Target, a PEP-utilising enzyme mobile domain-containing protein from the Patescibacteria group (possibly just one domain of it): MGNKVLLKGTGASPGIVRGIVRLVKFQEEVEMLSQGEILVTSFINPDFVSSIKRNPKISGIITDKGGATCHAAIIAREFKISYIAGAAGATKRLKNNLEVIIDGGKGIIYEAPQ

Starting antibody Fv: VH: QVQLQQSGAELVRPGTSVKISCKASGYTSSSPFLGWVKQRPGHGLEWIGDIVLSDGETNYNEKFKGKATLTADTSSSTAYMQLSSLTSEDSAVYFCATLTATGDYWGQGTTLTVSS VL: DIQMTQSSSSFSVSLGDRTTITCKASEDVNGWVAWFQQKPGNAPRLLISGASKLQTGVPSRFSGSGSGKDYTLSITSLQTEDVATYYCQQSANHPFTFGGGTKLEIK

Computed backbone of the complex, before any changes:
């Protein structure tokens, strides 16, 4: 990737995906995400997993906290959702509607070309 | 339905190595996650490490680095755990297990006895 | 590593009684707690995932609750088939860790 790096975290589930950042605080918001959107939140709890299962269009996840092999990462790998965990400051630094490219294998978040 | 079938019991001498297998079937994900658990009387259950069958990516509990080596054969959906430099402390029942979005599944266990 | 502490190693409980087993994590595990039942000679059986999600085929007399660091498994109306060892497990962070186990016995 020759794009500008915005943030780094831990690669938790592989996949290179381009998408629009959606900051999410509550699990109900997950079910409203459209295809091509990337879920950004502080952490994933089990309730979020139920909502992710009901919305199969999610291409990517970024969290402020978490590690590469946490339970959420296992589920993301199962569903082939690109996931970057432990990207400190993601919920503060990534704006809603920002277009990014994420590499869930390497844990890198890039600014998407305009 | 996911099933995990482990290789049979092993009786081995100290200082040798052993390789335990875990064959996964009925798994609908292309990226099965398989963990390994040690159970010894008086010590409960310990997570040894895990492997993703599709790409061989591993993560080890630091306590077991150097003791356990996890590998996978993607074509046969089989995970392997090699335990090296065996001592009596390695005598235990070893389980493979998977965690999925719908639940988890456990192999039947493999009893390892390390005896001089 | 996150330590999971079950305060009692064993309980003696009468048939039909209610019992609870507690598990304390050394740090916040965000609801990523599972409860397992294990009988001698068998693999652990998942009862509860995500702190409170009852697994298919598990009797409704089992329930789980908790948040943060503190989690409980409850069994109402204890039956003879509930005699087993119960483990909590956190899966919030690697390595996943188990509590020391609580053995239920019939008085």
């Amino acid at each position: 990737m020759g794009n500008k790096v915005l943030l780094k975290g831990t690669g938790a589930s592989p996949g290179i995906v381009r998408g629009i950042v959606r900051l999410v605080k509550f699990q109900e918001e997950v079910e409203m995400l459209s295809q091509g959107e990337i879920l950004v939140t502080s952490f994933i709890n089990p309730d979020f997993v139920s909502s992710i299962k009901r919305n199969p269009k999610i291409s990517g996840i970024i969290t402020d906290k978490g590690g590469a092999t946490c339970h959420a990462a296992i589920i993301a790998r199962e569903f082939k959702i690109s996931y970057i965990a432990g990207a400190a400051g993601a919920t503060k630094r990534l704006k809603n509607n920002l277009e990014v490219i994420i590499d869930g294998g390497k844990g890198i978040i890039y600014e998407a070309p305009q | 339905q996911v099933q995990l079938q482990q290789s049979g019991a092993e009786l081995v001498r100290p200082g040798t190595s052993v390789k335990i297998s875990c064959k996964a079937s009925g798994y609908t994900s292309s990226s099965p996650f398989l963990g390994w658990v040690k159970q010894r009387p008086g010590h409960g259950l310990e997570w040894i490490g895990d492997i993703v069958l599709s790409d061989g990516e591993t993560n080890y509990n630091e306590k077991f680095k150097g003791k356990a080596t996890l590998t996978a054969d993607t074509s046969s959906s089989t995970a392997y755990m090699q335990l090296s430099s065996l001592t009596s402390e390695d005598s235990a029942v070893y389980f493979c297990a998977t965690l999925t979005a719908t639940g988890d599944y456990w192999g039947q266990g493999t009893t390892l006895t390390v005896s001089s | 590593d996150i330590q999971m502490t079950q305060s009692s190693s064993s309980f003696s409980v009468s048939l039909g009684d209610r019992t609870t087993i507690t598990c304390k994590a050394s740090e916040d595990v965000n609801g990523w707690v599972a409860w397992f039942q294990q009988k001698p000679g068998n693999a652990p059986r998942l009862l509860i995932s995500g702190a409170s999600k009852l697994q298919t085929g598990v009797p409704s007399r089992f329930s789980g609750s908790g948040s943060g660091k503190d989690y409980t498994l409850s069994i109402t109306s204890l039956q003879t088939e509930d005699v087993a060892t119960y483990y909590c497990q956190q899966s919030a962070n690697h390595p996943f860790t188990f509590g020391g186990g609580t053995k239920l016995e019939i008085k």

The site centers on a target loop running from Lys65 to Cys70 and the helix that follows, carrying His71, Ile74, Ile75, Arg77 and Glu78. On one side lies a largely hydrophobic patch around Phe43, Pro46 and Val49, and on the other are Gly11, Pro14 and Gly105. Antibody residues are always marked VH or VL, and unmarked residues belong to the target. Numbering is sequential along each chain. All structures and outcomes here are computed, and none has been tested in the lab.

At the start, VL Trp32 lies across the hydrophobic patch, VL Ser91 hydrogen bonds to His71, and VH Asn59 hydrogen bonds to Thr69. Each variant is compared with the baseline, the best design up to that point.

## Variant 1: VH Y27G, S30G and T100N

Making VH Y27G and S30G in CDR-H1 together with T100N in CDR-H3 sharply reduces predicted binding. The old residues do little directly: VH Tyr27 has no stable contact, VH Ser30 grazes Lys80, and VH Thr100 brushes His71 and Glu78. Yet the variant cannot be placed reliably on the target. The glycines may loosen CDR-H1, though the changes cannot be judged separately. The starting design remains the baseline.

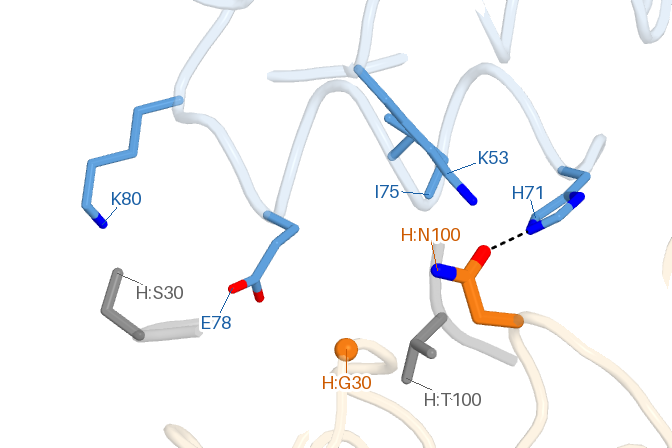
VH T100N and S30G with target Lys53, His71, Ile75, Glu78 and Lys80, showing old side chains in gray, new ones in orange and target residues in blue. Only one of the repeated predictions is pictured each time, with dashes for its possible hydrogen bonds; the discussion ignores those that don't recur across predictions.

## Variant 2: VL S91T, N93L and F96Y

With VL S91T, N93L and F96Y, all in CDR-L3, the design ranks far lower. In the baseline, VL Ser91 holds His71 through both backbone and side chain, VL Phe96 rests against Thr69 and Ile74, and VL Asn93 just reaches Gly67. The variant has no dependable binding geometry. An extra methyl or hydroxyl could crowd this close-fitting region, but no single change is shown to be responsible, and none is kept.

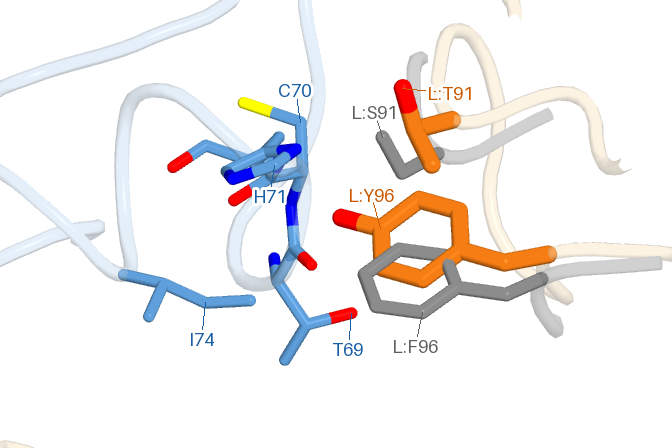
VL F96Y and S91T laid onto the earlier design's pose, with target Thr69, Cys70, His71 and Ile74.

## Variant 3: VH S31Q, V52I and E57R

Combining VH S31Q in CDR-H1 with V52I and E57R in CDR-H2 greatly improves predicted binding. VH Ser31 only skims Arg77 and VH Val52 has no steady partner, whereas VH Gln31 and VH Ile52 both lie against that arginine. Their extra reach probably helps bury its long side chain. Oddly, VH Arg57 puts a positive charge near Arg77, so its contribution is unclear. All three changes enter the baseline.

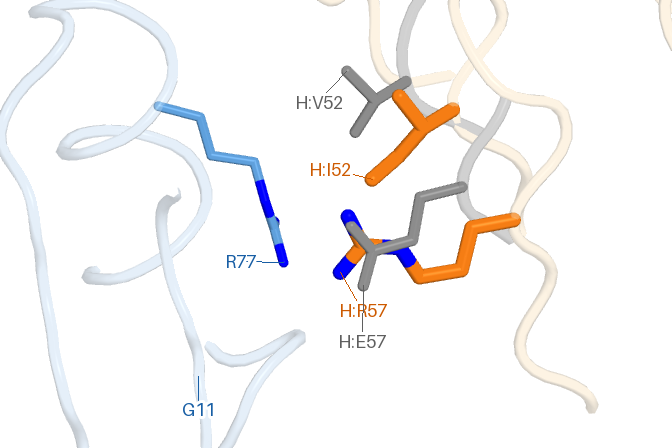
VH E57R and V52I with target Gly11 and Arg77.

## Variant 4: VL G50T

VL G50T, in CDR-L2, is predicted to destabilize the complex. VL Gly50 hardly meets Pro46, while the threonine sits against it, and VH Leu99 gains contact with Ile74. These added contacts do not explain the drop. A branched side chain may strain a backbone suited to glycine, which stays.

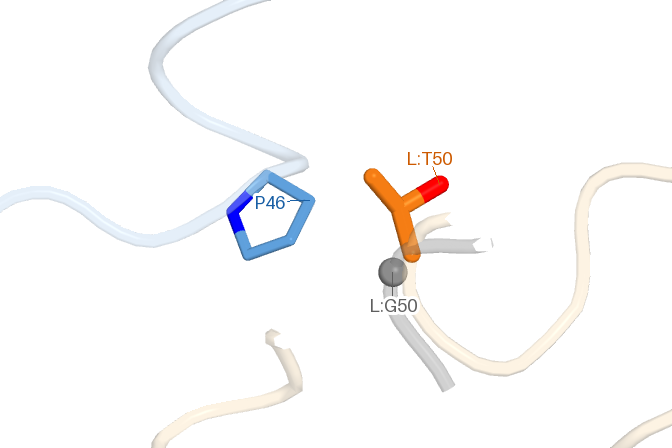
VL G50T with target Pro46.

## Variant 5: VH S29R, VH N59D and VL F96L

When VH S29R, VH N59D and VL F96L are made together, computed binding goes down steeply. Beforehand, VH Ser29 is marginally in touch with Glu78, VH Asn59 hydrogen bonds to Thr69, and VL Phe96 leans on Ile74. Afterwards, no trustworthy pose emerges. A new charge beside Thr69 or the loss of the aromatic ring could each be costly, and the whole set is dropped.

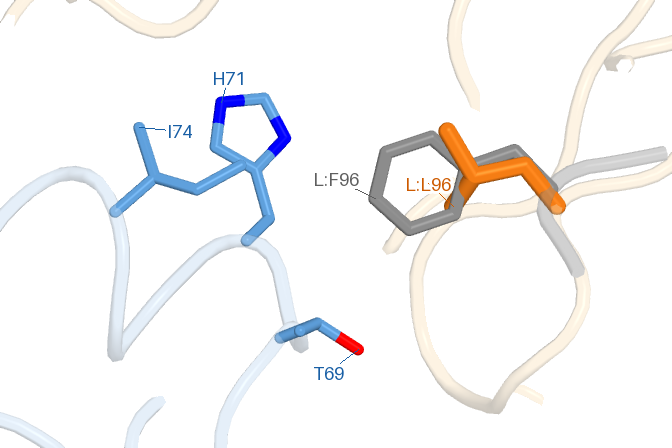
VL F96L laid onto the earlier design's pose, with target Thr69, His71 and Ile74.

## Variant 6: VL H94D

VL H94D, in CDR-L3, raises predicted affinity. VL His94 makes only glancing contact with Thr69. The aspartate settles against that residue and hydrogen bonds to the backbone of Ala68 and Thr69, with a backbone-to-backbone bond to Thr69 as well. A short carboxylate is well suited to accepting bonds from a loop's exposed NH groups, which likely outweighs some packing lost at Ala72 and Ile75. VL Asp94 joins the baseline.

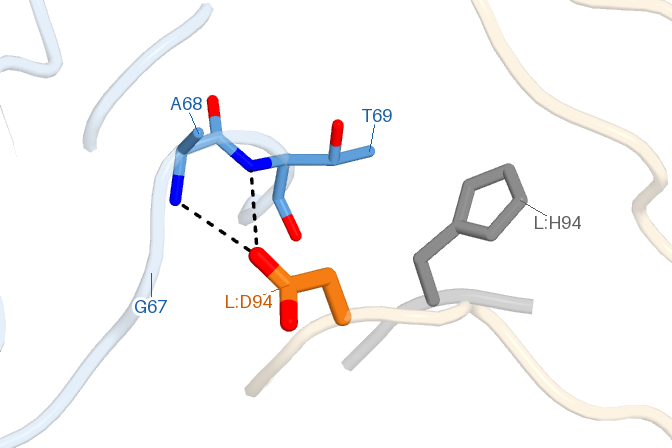
VL H94D with target Gly67, Ala68 and Thr69.

## Variant 7: VH N59I

With VH N59I, in CDR-H2, predicted binding is essentially unchanged. The hydrogen bond from VH Asn59 to Thr69 disappears, and the isoleucine only brushes Ala68 and Thr69. Meanwhile, VH Ile52 comes against Thr69 and VL Asp94 trades one hydrogen bond to it for another, so the neighbors may be compensating. The baseline keeps the asparagine.

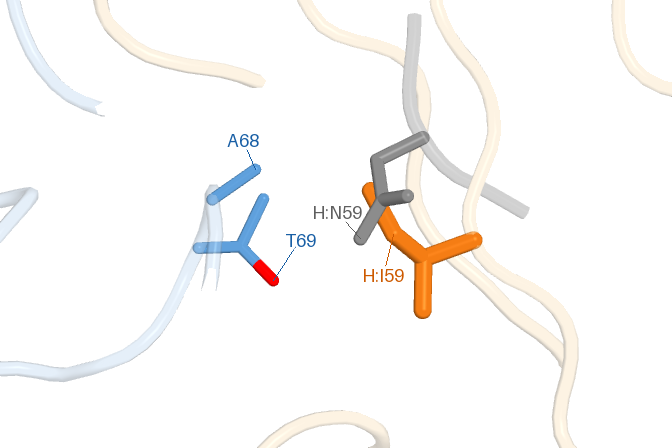
VH N59I with target Ala68 and Thr69.

## Variant 8: VH R57Y

The VH R57Y variant ranks lower. VH Arg57 reaches loosely toward Pro14 and Gly105, while the tyrosine lies against Ala68. VL Asp94 loses its packing and backbone-to-backbone bond with Thr69, although it gains a different hydrogen bond there. The ring may disturb how this loop is held, and the arginine is retained.

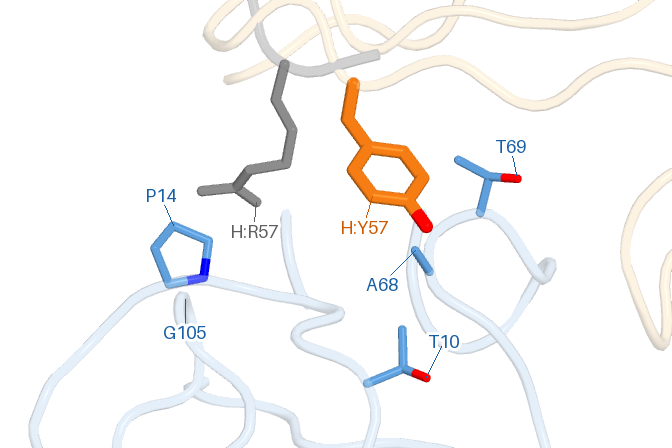
VH R57Y with target Thr10, Pro14, Ala68, Thr69 and Gly105.

## Variant 9: VL D94P

Predicted affinity falls with VL D94P. The proline touches Thr69 and Cys70 but makes none of the aspartate's hydrogen bonds to Ala68 and Thr69. It has neither a carboxylate nor a backbone NH, and nonpolar contact seems a poor substitute here. VL Asp94 stays.

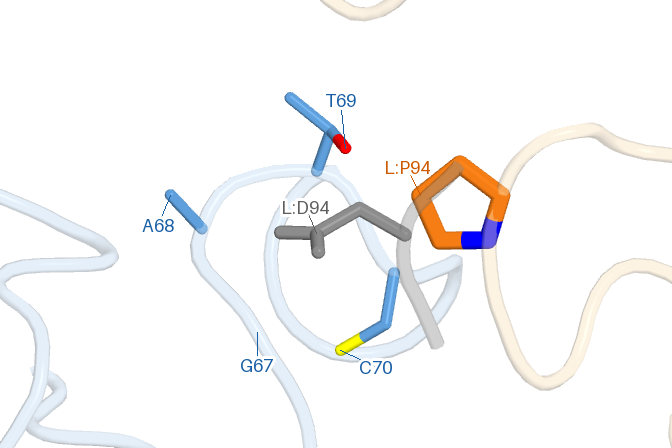
VL D94P with target Gly67, Ala68, Thr69 and Cys70.

## Variant 10: VH F33V

VH F33V, in CDR-H1, is predicted to stabilize the complex. VH Phe33 contacts Thr69 and Ile74, and the valine keeps only Thr69. VL Asp94 and VH Leu99 also give up some contact. In return, VH Ile52 meets Thr69, the VH Thr100 backbone hydrogen bonds to His71, and VL Trp32 regains Ile75. Removing the bulky ring plausibly lets the surrounding loops seat better. The valine is carried forward.

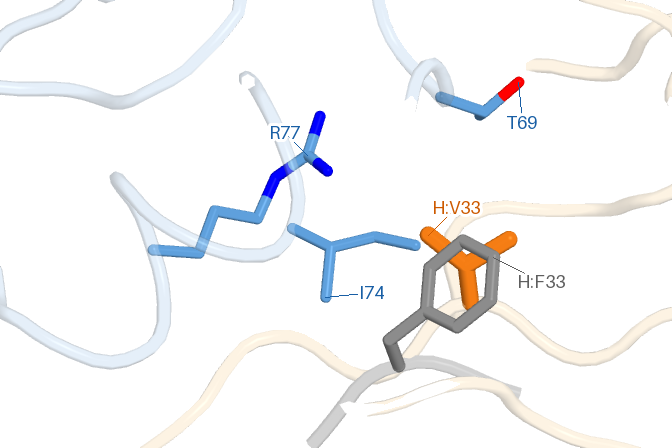
VH F33V with target Thr69, Ile74 and Arg77.

## Variant 11: VL D94T

VL D94T causes a large fall in predicted affinity. In this baseline, VL Asp94 lies against Gly67 and hydrogen bonds to the Ala68 and Thr69 backbone and the Thr69 side chain. Threonine scarcely reaches Thr69, and the bond between VH Thr100 and His71 goes too. Since histidine and proline also trail aspartate, the carboxylate appears to be what matters, and it remains in place.

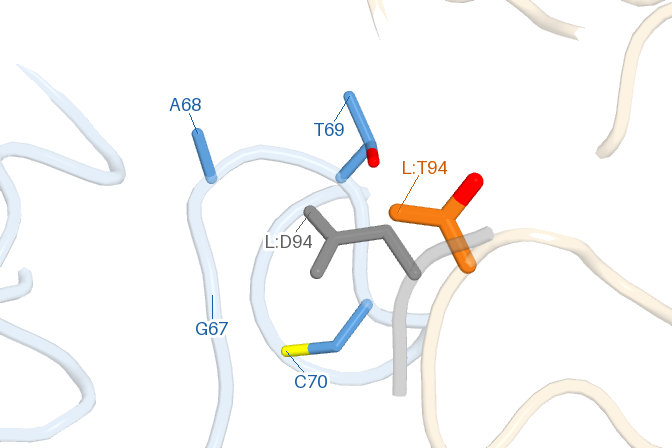
VL D94T with target Gly67, Ala68, Thr69 and Cys70.

## Variant 12: VH Q31D, VL N30Y and VL N93E

Computed binding goes up with the combination of VH Q31D, VL N30Y and VL N93E. VH Asp31 loses the glutamine's contact with Pro14 but stays against Arg77, now with a complementary charge. In CDR-L1, VL Tyr30 keeps the asparagine's contact with Phe43 and extends to Lys65. VL Glu93 turns a faint approach to the target loop into a hydrogen bond with the Gly66 backbone. Any of these could help, and together they form the new baseline.

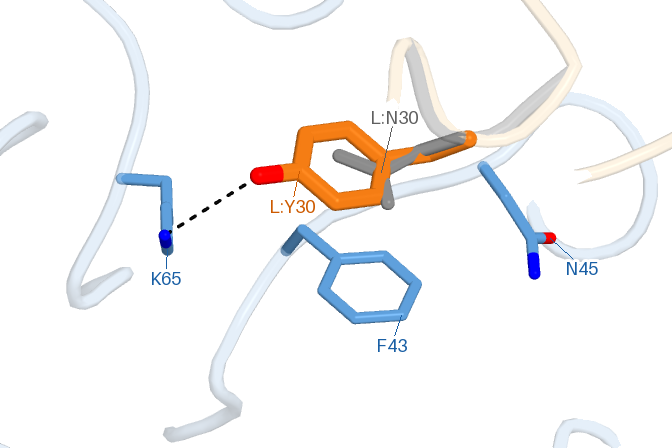
VL N30Y with target Phe43, Asn45 and Lys65.

## Variant 13: VL Y30E

VL Y30E reduces predicted binding. The glutamate still meets Phe43 but loses the tyrosine's contact with Lys65, despite its opposite charge. VL Trp32 and VL Ala92 gain contact with Phe43, without making up the difference. A ring probably suits this aromatic surface better than a carboxylate does, so the tyrosine is kept.

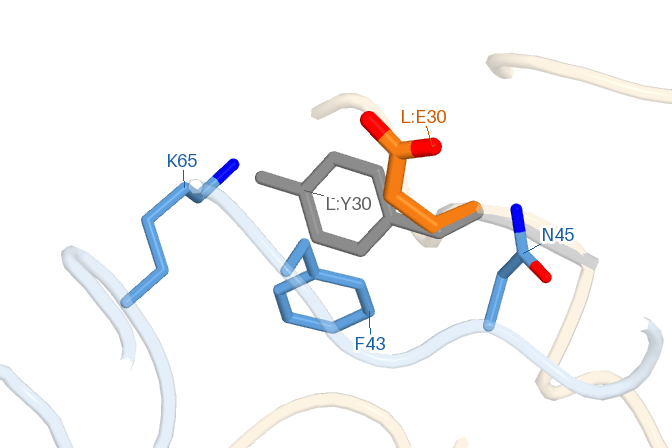
VL Y30E with target Phe43, Asn45 and Lys65.

## Variant 14: VH S54G, VH L99P and VL Y30N

A variant carrying VH S54G, VH L99P and VL Y30N ranks about level with the baseline. VH position 54 has no lasting contact either way. VH Pro99 sits against Ile74 more firmly than the leucine does, and VL Asn30 keeps Phe43 but loses Lys65. Elsewhere, VH Val33 picks up Ile74 and the VH Asp31 backbone bonds to Arg77, while VL Phe96 loses Thr69 and Ile74. Gains and losses may cancel, and the baseline stands.

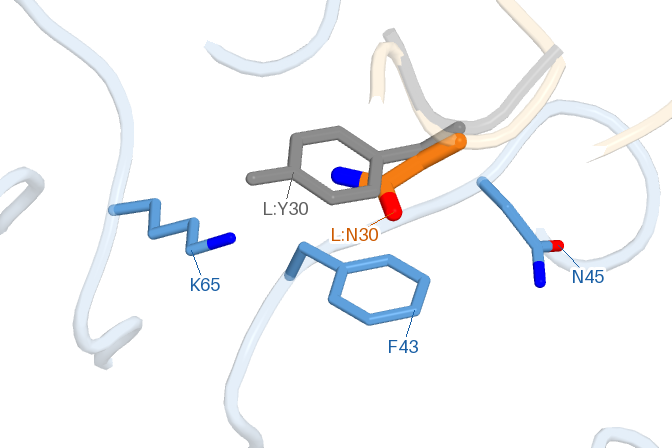
VL Y30N with target Phe43, Asn45 and Lys65.

## Variant 15: VL W32I

VL W32I, in CDR-L1, is predicted to destabilize the complex severely. VL Trp32 hydrogen bonds to the Ile44 backbone and spreads across Asn45, Pro46, Val49, His71 and Ile75. With isoleucine, the antibody has no well-defined placement. Isoleucine lacks both the broad ring and its NH donor, suggesting that hydrophobicity alone is not enough. The tryptophan stays.

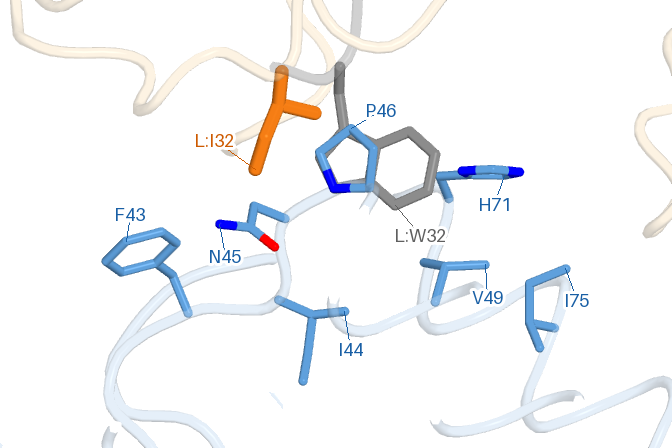
VL W32I with target Phe43, Ile44, Asn45, Pro46, Val49, His71 and Ile75.

## Variant 16: VH S30Y, VH D31W and VL F96L

Together, VH S30Y, VH D31W and VL F96L send computed binding far down. VH Tyr30 contacts Pro14 and Lys80, where the serine only grazes Lys80. VH Trp31 covers Gly11 through Pro14, Arg77 and Gly105, much more than the aspartate does. However, the negative charge beside Arg77 is gone, VH Ile52 loses Thr69 and Arg77, and VL Leu96 keeps Thr69 but lacks the phenylalanine's contacts with Cys70 and Ile74. Added surface at the rim seems unable to offset these central losses. None of the changes is adopted.

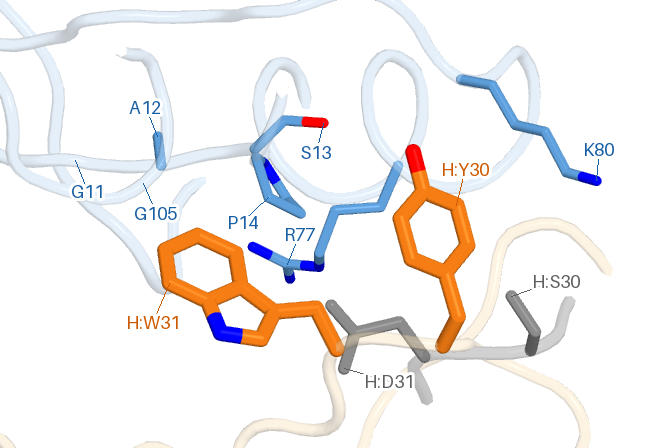
VH D31W and S30Y with target Gly11, Ala12, Ser13, Pro14, Arg77, Lys80 and Gly105.

## Variant 17: VL Y30W

VL Y30W leaves predicted binding about where it was. The tryptophan contacts Phe43 and Lys65 just as the tyrosine does, so either ring appears sufficient. VL Tyr30 is retained.

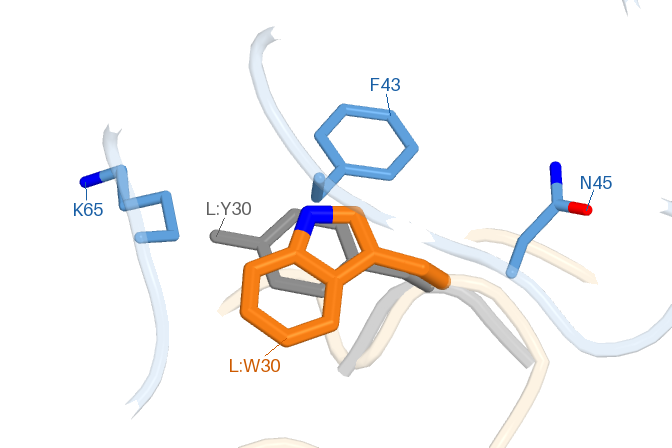
VL Y30W with target Phe43, Asn45 and Lys65.

## The final design and what the target wants

The best design overall is variant 12, which ranks far higher than the start and has a confidently predicted interface. Relative to the start, it carries VH S31D, F33V, V52I and E57R, plus VL N30Y, N93E and H94D.

Final sequence: VH: QVQLQQSGAELVRPGTSVKISCKASGYTSSDPVLGWVKQRPGHGLEWIGDIILSDGRTNYNEKFKGKATLTADTSSSTAYMQLSSLTSEDSAVYFCATLTATGDYWGQGTTLTVSS VL: DIQMTQSSSSFSVSLGDRTTITCKASEDVYGWVAWFQQKPGNAPRLLISGASKLQTGVPSRFSGSGSGKDYTLSITSLQTEDVATYYCQQSAEDPFTFGGGTKLEIK

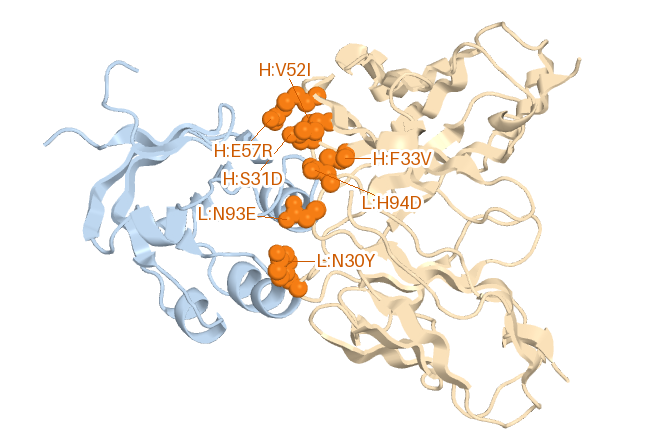
The whole final complex, with the target in pale blue, the antibody in pale orange and side chains that differ from the start as orange spheres.

The predictions most clearly favor tryptophan at VL 32, covering the Pro46 patch and bonding to the Ile44 backbone, and aspartate at VL 94, gripping the backbone of Ala68 and Thr69. They also favor an aromatic ring at VL 30 against Phe43 and Lys65, valine over phenylalanine at VH 33, glycine over threonine at VL 50, and arginine over tyrosine at VH 57, where it ends up bonding to the Gly11 backbone.

Other preferences rest on combined changes and are less certain. These are VH Asp31 and VH Ile52 around Arg77, VL Glu93 at Gly66, VL Ser91 at His71, and VL Phe96 against Thr69, Cys70 and Ile74. Hydrogen bonds from VH Asp50 and VH Asn59 to Thr69, and from the CDR-H3 backbone to His71 and Glu78, complete the interface, though VH 59 tolerates isoleucine.

The predictions argue against replacing VL Trp32 with a smaller aliphatic residue, removing the carboxylate at VL 94, putting one at VL 30, or adding bulk at the rim at the expense of contacts with Thr69, Ile74 and Arg77.